Designing a minibinder for Staphylococcus aureus UPF0355 protein SACOL0457

Target sequence: MADITVVNDTGELYNVINQKKSEGYLESELTIISKSKLHLNDLHDSEISLISTSGTFSDRMTKLLTGEDGEHAVLSRYNLAPDELEKYKQLILDDKMLVVAVRDKSSHQEVHENNSAYEEIDITHFAEASKGPKA

Starting binder, 85 residues: SLSSFSPKSKIILIILILILRFLEKRGDSDNITDDQLNGAQIVVNYYQKKVDEIDNDEVKRRLQRLIRFLYFLIRRLRRRLRRRQ

Structure prediction before any mutation:
Amino acid sequence: MADITVVNDTGELYNVINQKKSEGYLESELTIISKSKLHLNDLHDSEISLISTSGTFSDRMTKLLTGEDGEHAVLSRYNLAPDELEKYKQLILDDKMLVVAVRDKSSHQEVHENNSAYEEIDITHFAEASKGPKA
Amino acid sequence: SLSSFSPKSKIILIILILILRFLEKRGDSDNITDDQLNGAQIVVNYYQKKVDEIDNDEVKRRLQRLIRFLYFLIRRLRRRLRRRQ
């Protein structure tokens, strides 16, 4: 279940991020969702995901590939009730930010233990299977 | 094998592979923007939910691995882009 906190400015944002880390969340388990692009230099090397929902290309890509607007598409992953999803969508549209924390045991281990070489090997084998479904 | 993929799962696979090729092409040429990364991230987030609902465990696991690789790639590209800005 996702833990969603609404924040109004970057000061609150950093406070919530630090609180979530103190609760044991890894940076890779945190996502920040905003309408406008955020300039957060302190997160330069961070594993925290920053997603902005406003953008000409992102809106077109999202509509084409999912059929949804960006806010709906990004929120759909979190198992929200329809009224909750609509509430958070309106908050994003009103220039609030969401800090989303989701526990994921595989993220803790996979990020530290796996490297891109192993992931590339898996993708190569998967892609080869896709090209020849009977082979 | 691909023959165990339902038509819906094949569509998901195709969309995720299109995103992968897009990110690889733009990443290799150092020609990716925040807007492009955000679009890719949003679509991957949307389809992660659909993949988690797949009944066939082997298909689900394969697509989940692809999704994890896409997240890793997006994070790496975003970090690289932040450095240039």
């Amino acid at each position: 279940m996702a833990d969603i906190t609404v924040v109004n400015d970057t000061g609150e944002l950093y406070n919530v991020i630090n609180q979530k880390k103190s609760e044991g969340y890894l940076e890779s388990e945190l996502t920040i969702i905003s309408k406008s692009k955020l300039h957060l230099n302190d997160l330069h090397d961070s594993e925290i995901s920053l997603i902005s929902t406003s953008g000409t290309f992102s809106d077109r890509m999202t509509k084409l590939l999912t059929g949804e607007d960006g806010e709906h598409a990004v929120l759909s992953r979190y198992n929200l009730a329809p009224d909750e999803l609509e509430k958070y969508k309106q908050l994003i549209l009103d220039d609030k930010m969401l800090v989303v924390a989701v526990r994921d045991k595989s993220s803790h281990q996979e990020v530290h233990e796996n490297n891109s070489a192993y992931e590339e090997i898996d993708i190569t084998h998967f892609a080869e299977a896709s090209k020849g479904p009977k082979a | 094998s691909l023959s165990s993929f339902s038509p819906k799962s094949k569509i998901i696979l195709i969309i995720l592979i299109l995103i992968l090729r897009f990110l690889e092409k733009r990443g290799d040429s150092d020609n990716i923007t925040d807007d492009q990364l955000n679009g890719a991230q949003i679509v991957v987030n949307y389809y992660q939910k659909k993949v988690d609902e797949i009944d066939n465990d082997e298909v689900k696991r394969r697509l989940q691995r692809l999704i994890r690789f896409l997240y890793f790639l997006i994070r790496r590209l975003r970090r690289r882009l932040r450095r240039r800005q």

The site includes the target's nonpolar F57, M61 and L65, a strand around I51 and S52, and a helix bearing A73, V74 and R77. Binder helix 2 lies across it, with further contacts from helices 1 and 3. All structures and all gains or losses in binding are computed predictions, unconfirmed by experiment. Each round changes the best binder so far, called the parent, and is compared with it.

Q: What do S1I and K49L do in round 1?

A: The design ranks lower. In the parent, helix 2 residue K49 rests against target S76 and hydrogen bonds to N79, while the binder's terminal S1 has no lasting contact. Leucine cannot supply that bond, but the variant has no reliable pose, so the cause is uncertain.

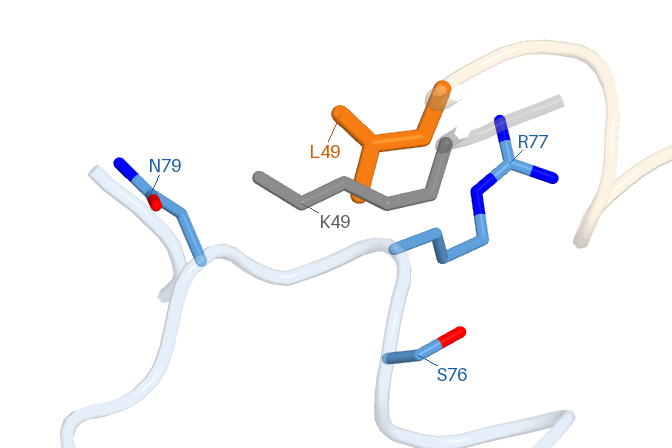
K49L beside target S76, R77 and N79, with the old side chain gray, the new one orange and target residues blue. Throughout, dashed lines are the polar contacts of just the one model drawn; the text follows the consensus of the predictions, so the two can differ.

Q: How do N38T, I42H and F72I fare in round 2?

A: They are expected to reduce affinity. On the parent's helix 2, N38 hydrogen bonds to target S52, and I42 nestles among target I51, T62, A73 and V74. Binder F72, on helix 3, has no regular partner. Polar histidine may suit that largely nonpolar patch poorly, though the variant cannot be placed with confidence.

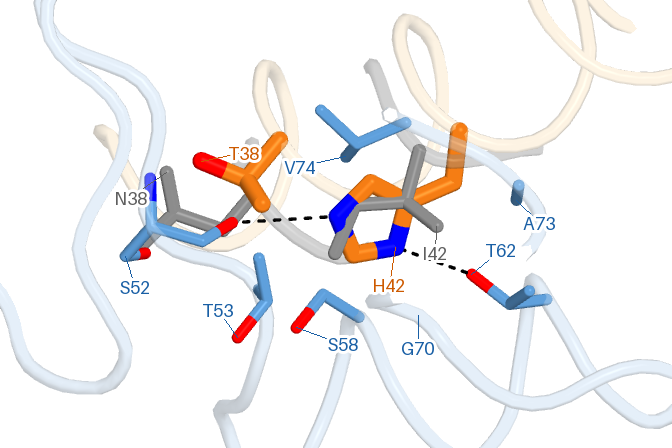
I42H and N38T near target S52, T62, A73 and V74.

Q: What about D34E and Q85D in round 3?

A: This variant is predicted to bind more weakly. Binder D34, on helix 2, forms a salt bridge with target K37; the longer glutamate keeps the contact but loses the bridge, suggesting that reach matters as well as charge. The binder's last residue stays unengaged. The pose also shifts, breaking the bridge from binder R79 to target E47.

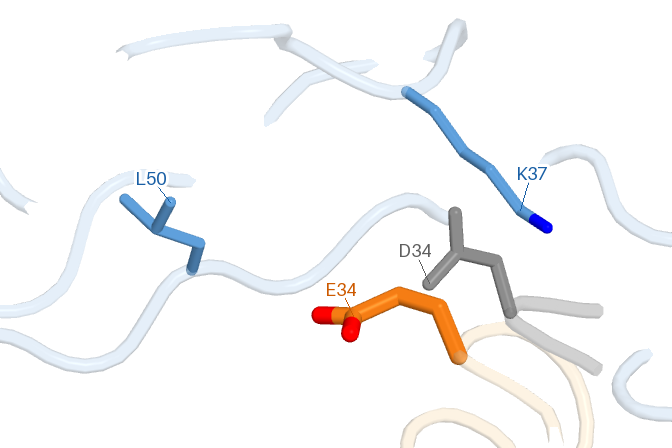
D34E with target K37 and L50.

Q: What follows from N38L and R76S in round 4?

A: The design ranks far lower. Leucine lacks the amide that bonds to target S52, while binder R76, on helix 3, has no stable contact to lose. The missing bond is a plausible cause, but there is no trustworthy pose to check.

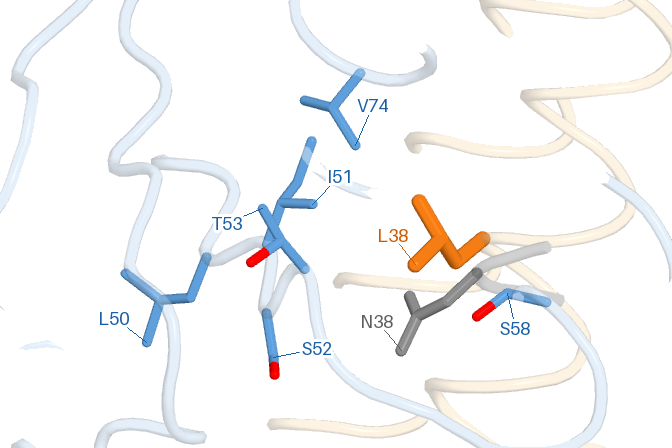
N38L beside target I51, S52 and T53.

Q: Where do Q48W and L66F leave the binder in round 5?

A: It is expected to be a weaker binder. On helix 2, tryptophan leans on target R77 where glutamine makes a hydrogen bond. On helix 3, phenylalanine touches target I123 just as leucine does. The added bulk may be what shifts the pose, which costs binder D35 its bond to the target's T56 backbone.

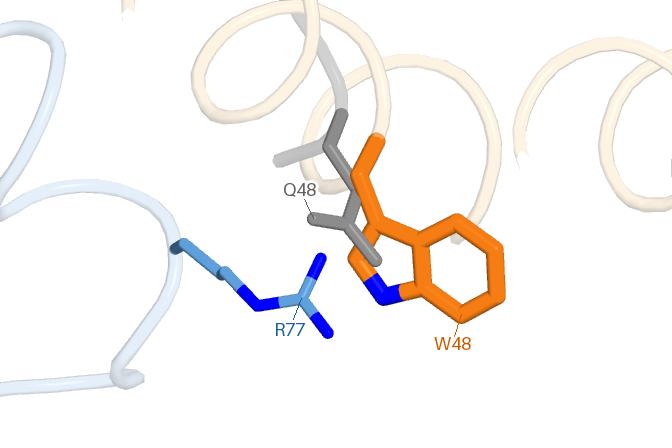
Q48W next to target R77.

Q: What happens with K49G and F72Y in round 6?

A: The design ranks far higher and becomes the parent. Glycine gives up lysine's contacts with target S76 and N79, and neither ring at binder position 72 steadily engages the target. The binder shifts, and its Q48 loses a hydrogen bond to target R77. These contacts do not explain the gain, and neither change can be credited alone.

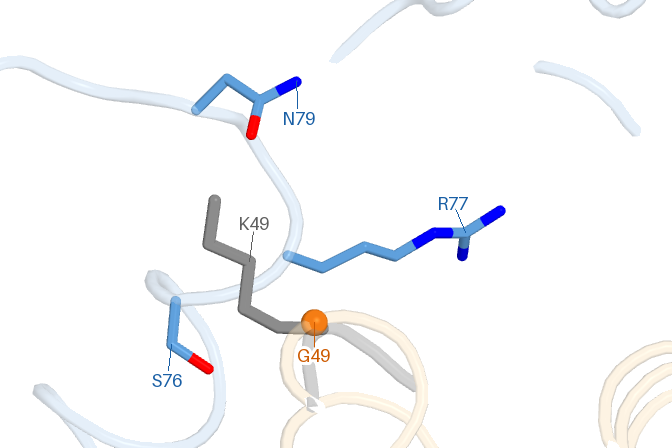
K49G with target S76, R77 and N79.

Q: How do Q41D, I42M and R65Y affect round 7?

A: They are expected to enhance affinity, and all are kept. Aspartate retains glutamine's contact with target I51. Flexible methionine stays on target V74 but trades I51, T62 and A73 for T53, S58 and G70, perhaps fitting better than branched isoleucine. On helix 3, Y65 meets target Y118 where arginine has no steady partner. Binder Y46 also gains a backbone hydrogen bond with target A73.

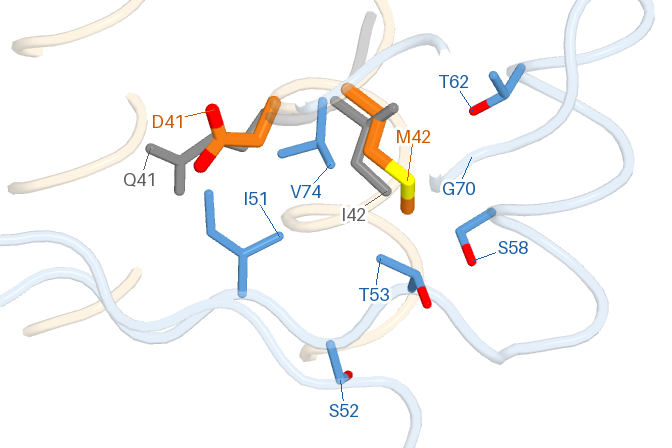
I42M and Q41D among target I51, T53, S58, G70 and V74.

Q: What comes of Q36H and N45S in round 8?

A: The design is predicted to bind more tightly and takes over as parent. Both changes lie on helix 2. Histidine, like glutamine, rests on target F57. Serine keeps contact with target V74 and R77 and adds a hydrogen bond to R77. In the shifted pose, binder D41 leaves target I51 for a salt bridge with R77, so better pairing of that arginine may underlie the gain.

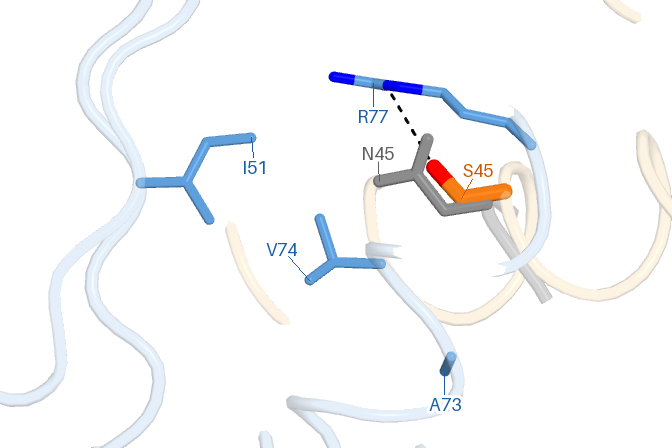
N45S near target A73, V74 and R77.

Q: And I14R with A40S in round 9?

A: The ranking is about level, so the parent stays. On helix 1, arginine reaches the backbone of target S130 with a hydrogen bond that isoleucine cannot make. Binder position 40 only grazes target M61 either way. Binder N38 loses its bonds to target S52, possibly offsetting the new contact.

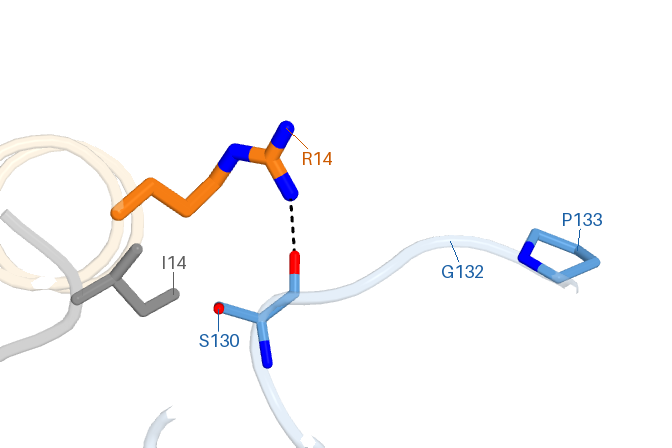
I14R near target S130, G132 and P133.

Q: What is the effect of Y72W and R83N in round 10?

A: Predicted affinity is essentially unchanged, and neither is kept. These helix 3 positions make no lasting contact before or after. As the pose moves, binder R21 gains a salt bridge with target E128 while binder D52 loses its bond to target N79, an apparently even trade.

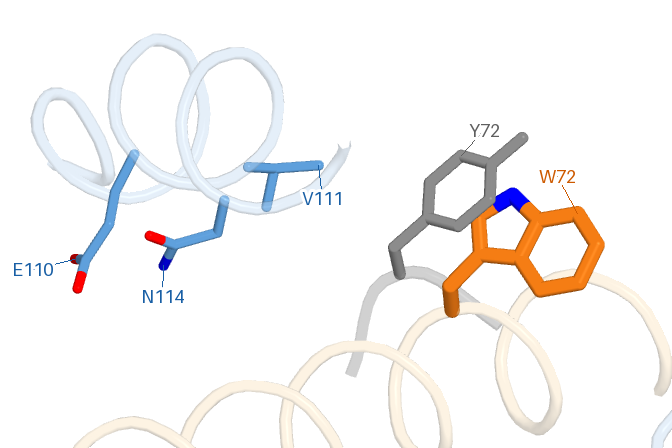
Y72W with target E110, V111 and N114.

Q: How does round 11 go with Y65T and R78Y?

A: It ranks about the same, leaving the parent in place. On helix 3, Y65 no longer has a steady partner in the parent, whereas threonine touches target I121. Binder R78 merely brushes the target strand; tyrosine bonds to its backbone at L50. Losses elsewhere, including binder M42 against target S58, may cancel these additions.

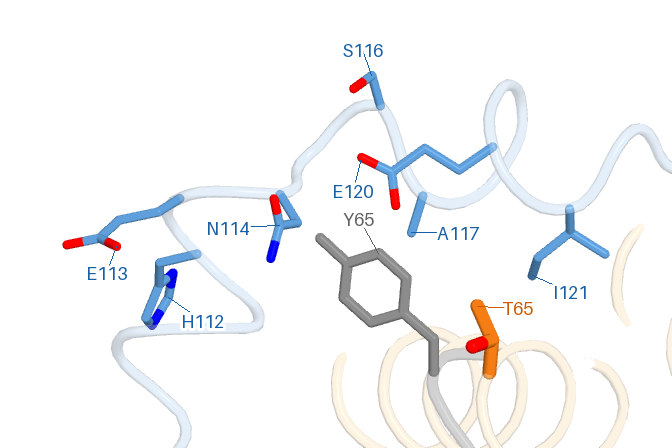
Y65T near target A117, E120 and I121.

Q: What do L18F and N38D bring in round 12?

A: Binding is expected to be similar, and the parent stands. On helix 1, phenylalanine reaches target L65, which leucine does not. Aspartate keeps a hydrogen bond to the backbone of target S52 but loses the one to its side chain. Its likeness to asparagine in shape and polarity may explain why it is tolerated.

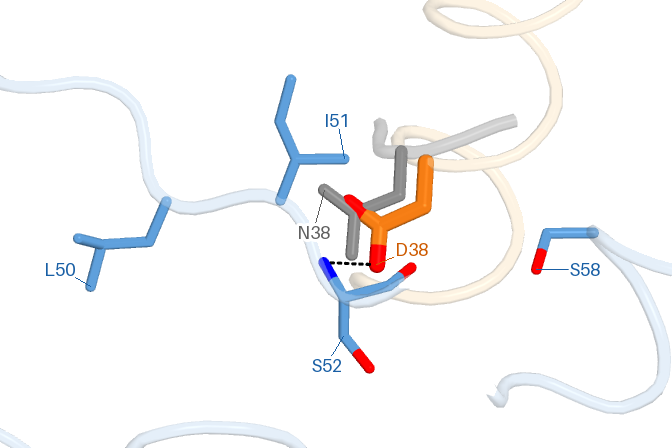
N38D beside target I51 and S52.

Q: How do L2T and I17M compare in round 13?

A: They leave the ranking much as it is and are not carried forward. Binder position 2, in a loop, stays unengaged. On helix 1, methionine lies against target I121 where isoleucine meets I123, seemingly swapping one nonpolar contact for an equivalent one.

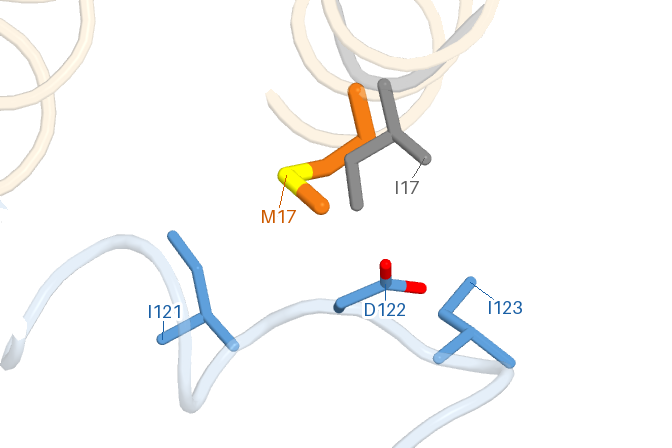
I17M with target I121, D122 and I123.

Q: What results from S45L, D52L and R62H in round 14?

A: The variant is predicted to bind far more weakly. Binder L45 adds contact with target I51 but cannot hydrogen bond to R77. Farther along helix 2, L52 forfeits aspartate's bond to target N79. On helix 3, H62 loses arginine's faint touch on target E120 and I121. Removing polar partners from helix 2 is a likely cause, though no change is isolated.

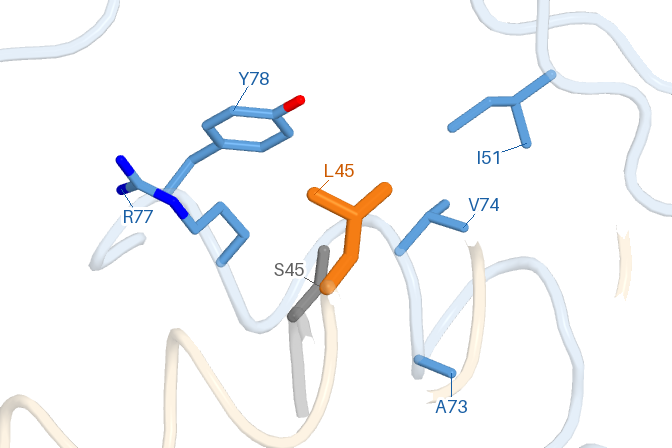
S45L among target I51, V74 and R77.

Q: What about S45K and R68H in round 15?

A: Together they are expected to reduce affinity. Lysine loses serine's bond to target R77 and puts a positive charge beside that arginine. On helix 3, histidine bonds to target E110, replacing arginine's salt bridge with target D104 and hydrogen bond to S106. Either change could be responsible.

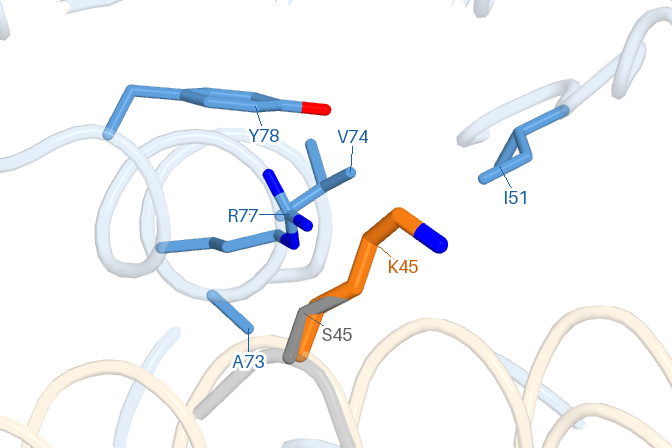
S45K among target I51, V74 and R77.

Q: How do G39Y, Q48Y and R83Q fare in round 16?

A: This design ranks lower. On helix 2, G39 lightly touches target S58, M61 and T62, while tyrosine spreads over F57, S58, M61 and L65. Binder F22 and V43 both lose target M61, suggesting that the ring displaces its neighbours. Binder Y48 keeps glutamine's contact with target R77, and binder Q83 just skims target H44.

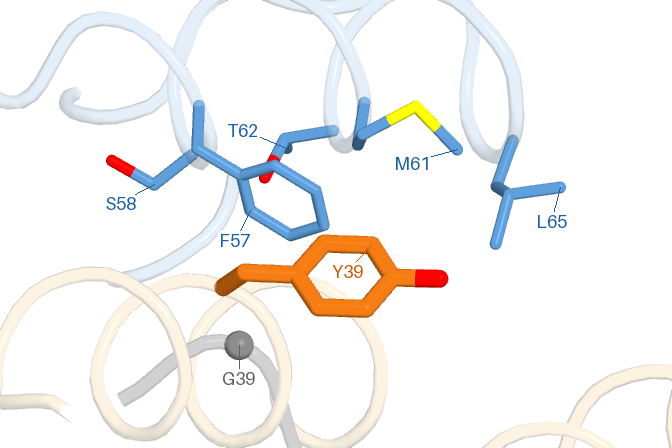
G39Y against target F57, S58, M61 and L65.

Q: What do F5L and K10V do in round 17?

A: The result is expected to be a weaker binder. Neither position holds the target in the parent. Now binder L5, in a loop, makes a backbone hydrogen bond with target S130, and V10, on helix 1, touches target A127. However, binder F22 leaves target F57 and M61, a loss that may outweigh new contacts near the target's tail.

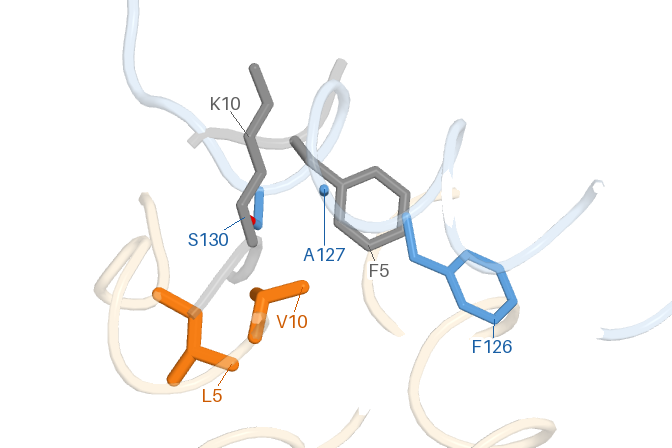
K10V and F5L near target F126, A127 and S130, with the old binder laid onto the new pose.

The best design overall comes from round 8. It carries Q36H, Q41D, I42M, N45S, K49G, R65Y and F72Y, ranks far higher than the start, and has a confidently predicted interface.

Final sequence: SLSSFSPKSKIILIILILILRFLEKRGDSDNITDDHLNGADMVVSYYQGKVDEIDNDEVKRRLQYLIRFLYYLIRRLRRRLRRRQ

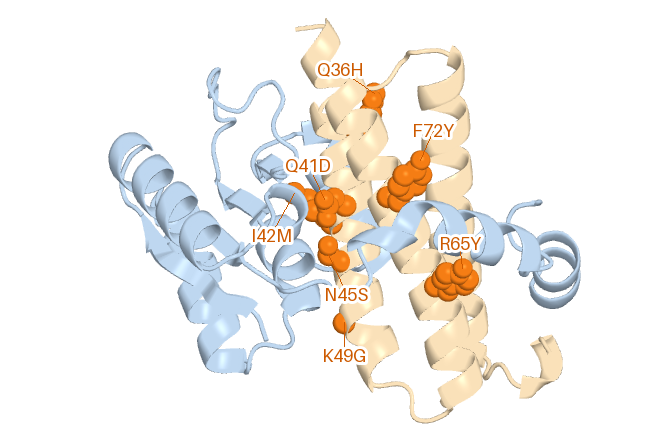
The whole final complex, with the target pale blue, the binder pale orange and side chains that differ from the start as orange spheres.

The predictions favor an interface carried by binder helix 2. Its polar positions suit short side chains: D34 for target K37, D35 for the target backbone from T56 to S58, and asparagine or perhaps aspartate at 38 for target S52. Acidic D41 and small, polar S45 pair with target R77, and binder D52 bonds to target N79. Among them, the binder's nonpolar M42 and V43 and aromatic Y46 and Y47 provide packing. From the other helices, F22 covers target F57 and M61, while binder R68 and R79 meet target D104 and E47. Glycine at 49 and tyrosine at 72 are favored as a pair, for unclear reasons.

The predictions disfavor binders carrying glutamate at 34, leucine or threonine at 38, histidine at 42, leucine or lysine at 45, leucine at 49 or 52, or large rings at 39 or 48, although each is tested only alongside other changes. Extra contacts with the target's tail bring no predicted gain when contacts at the main site are lost.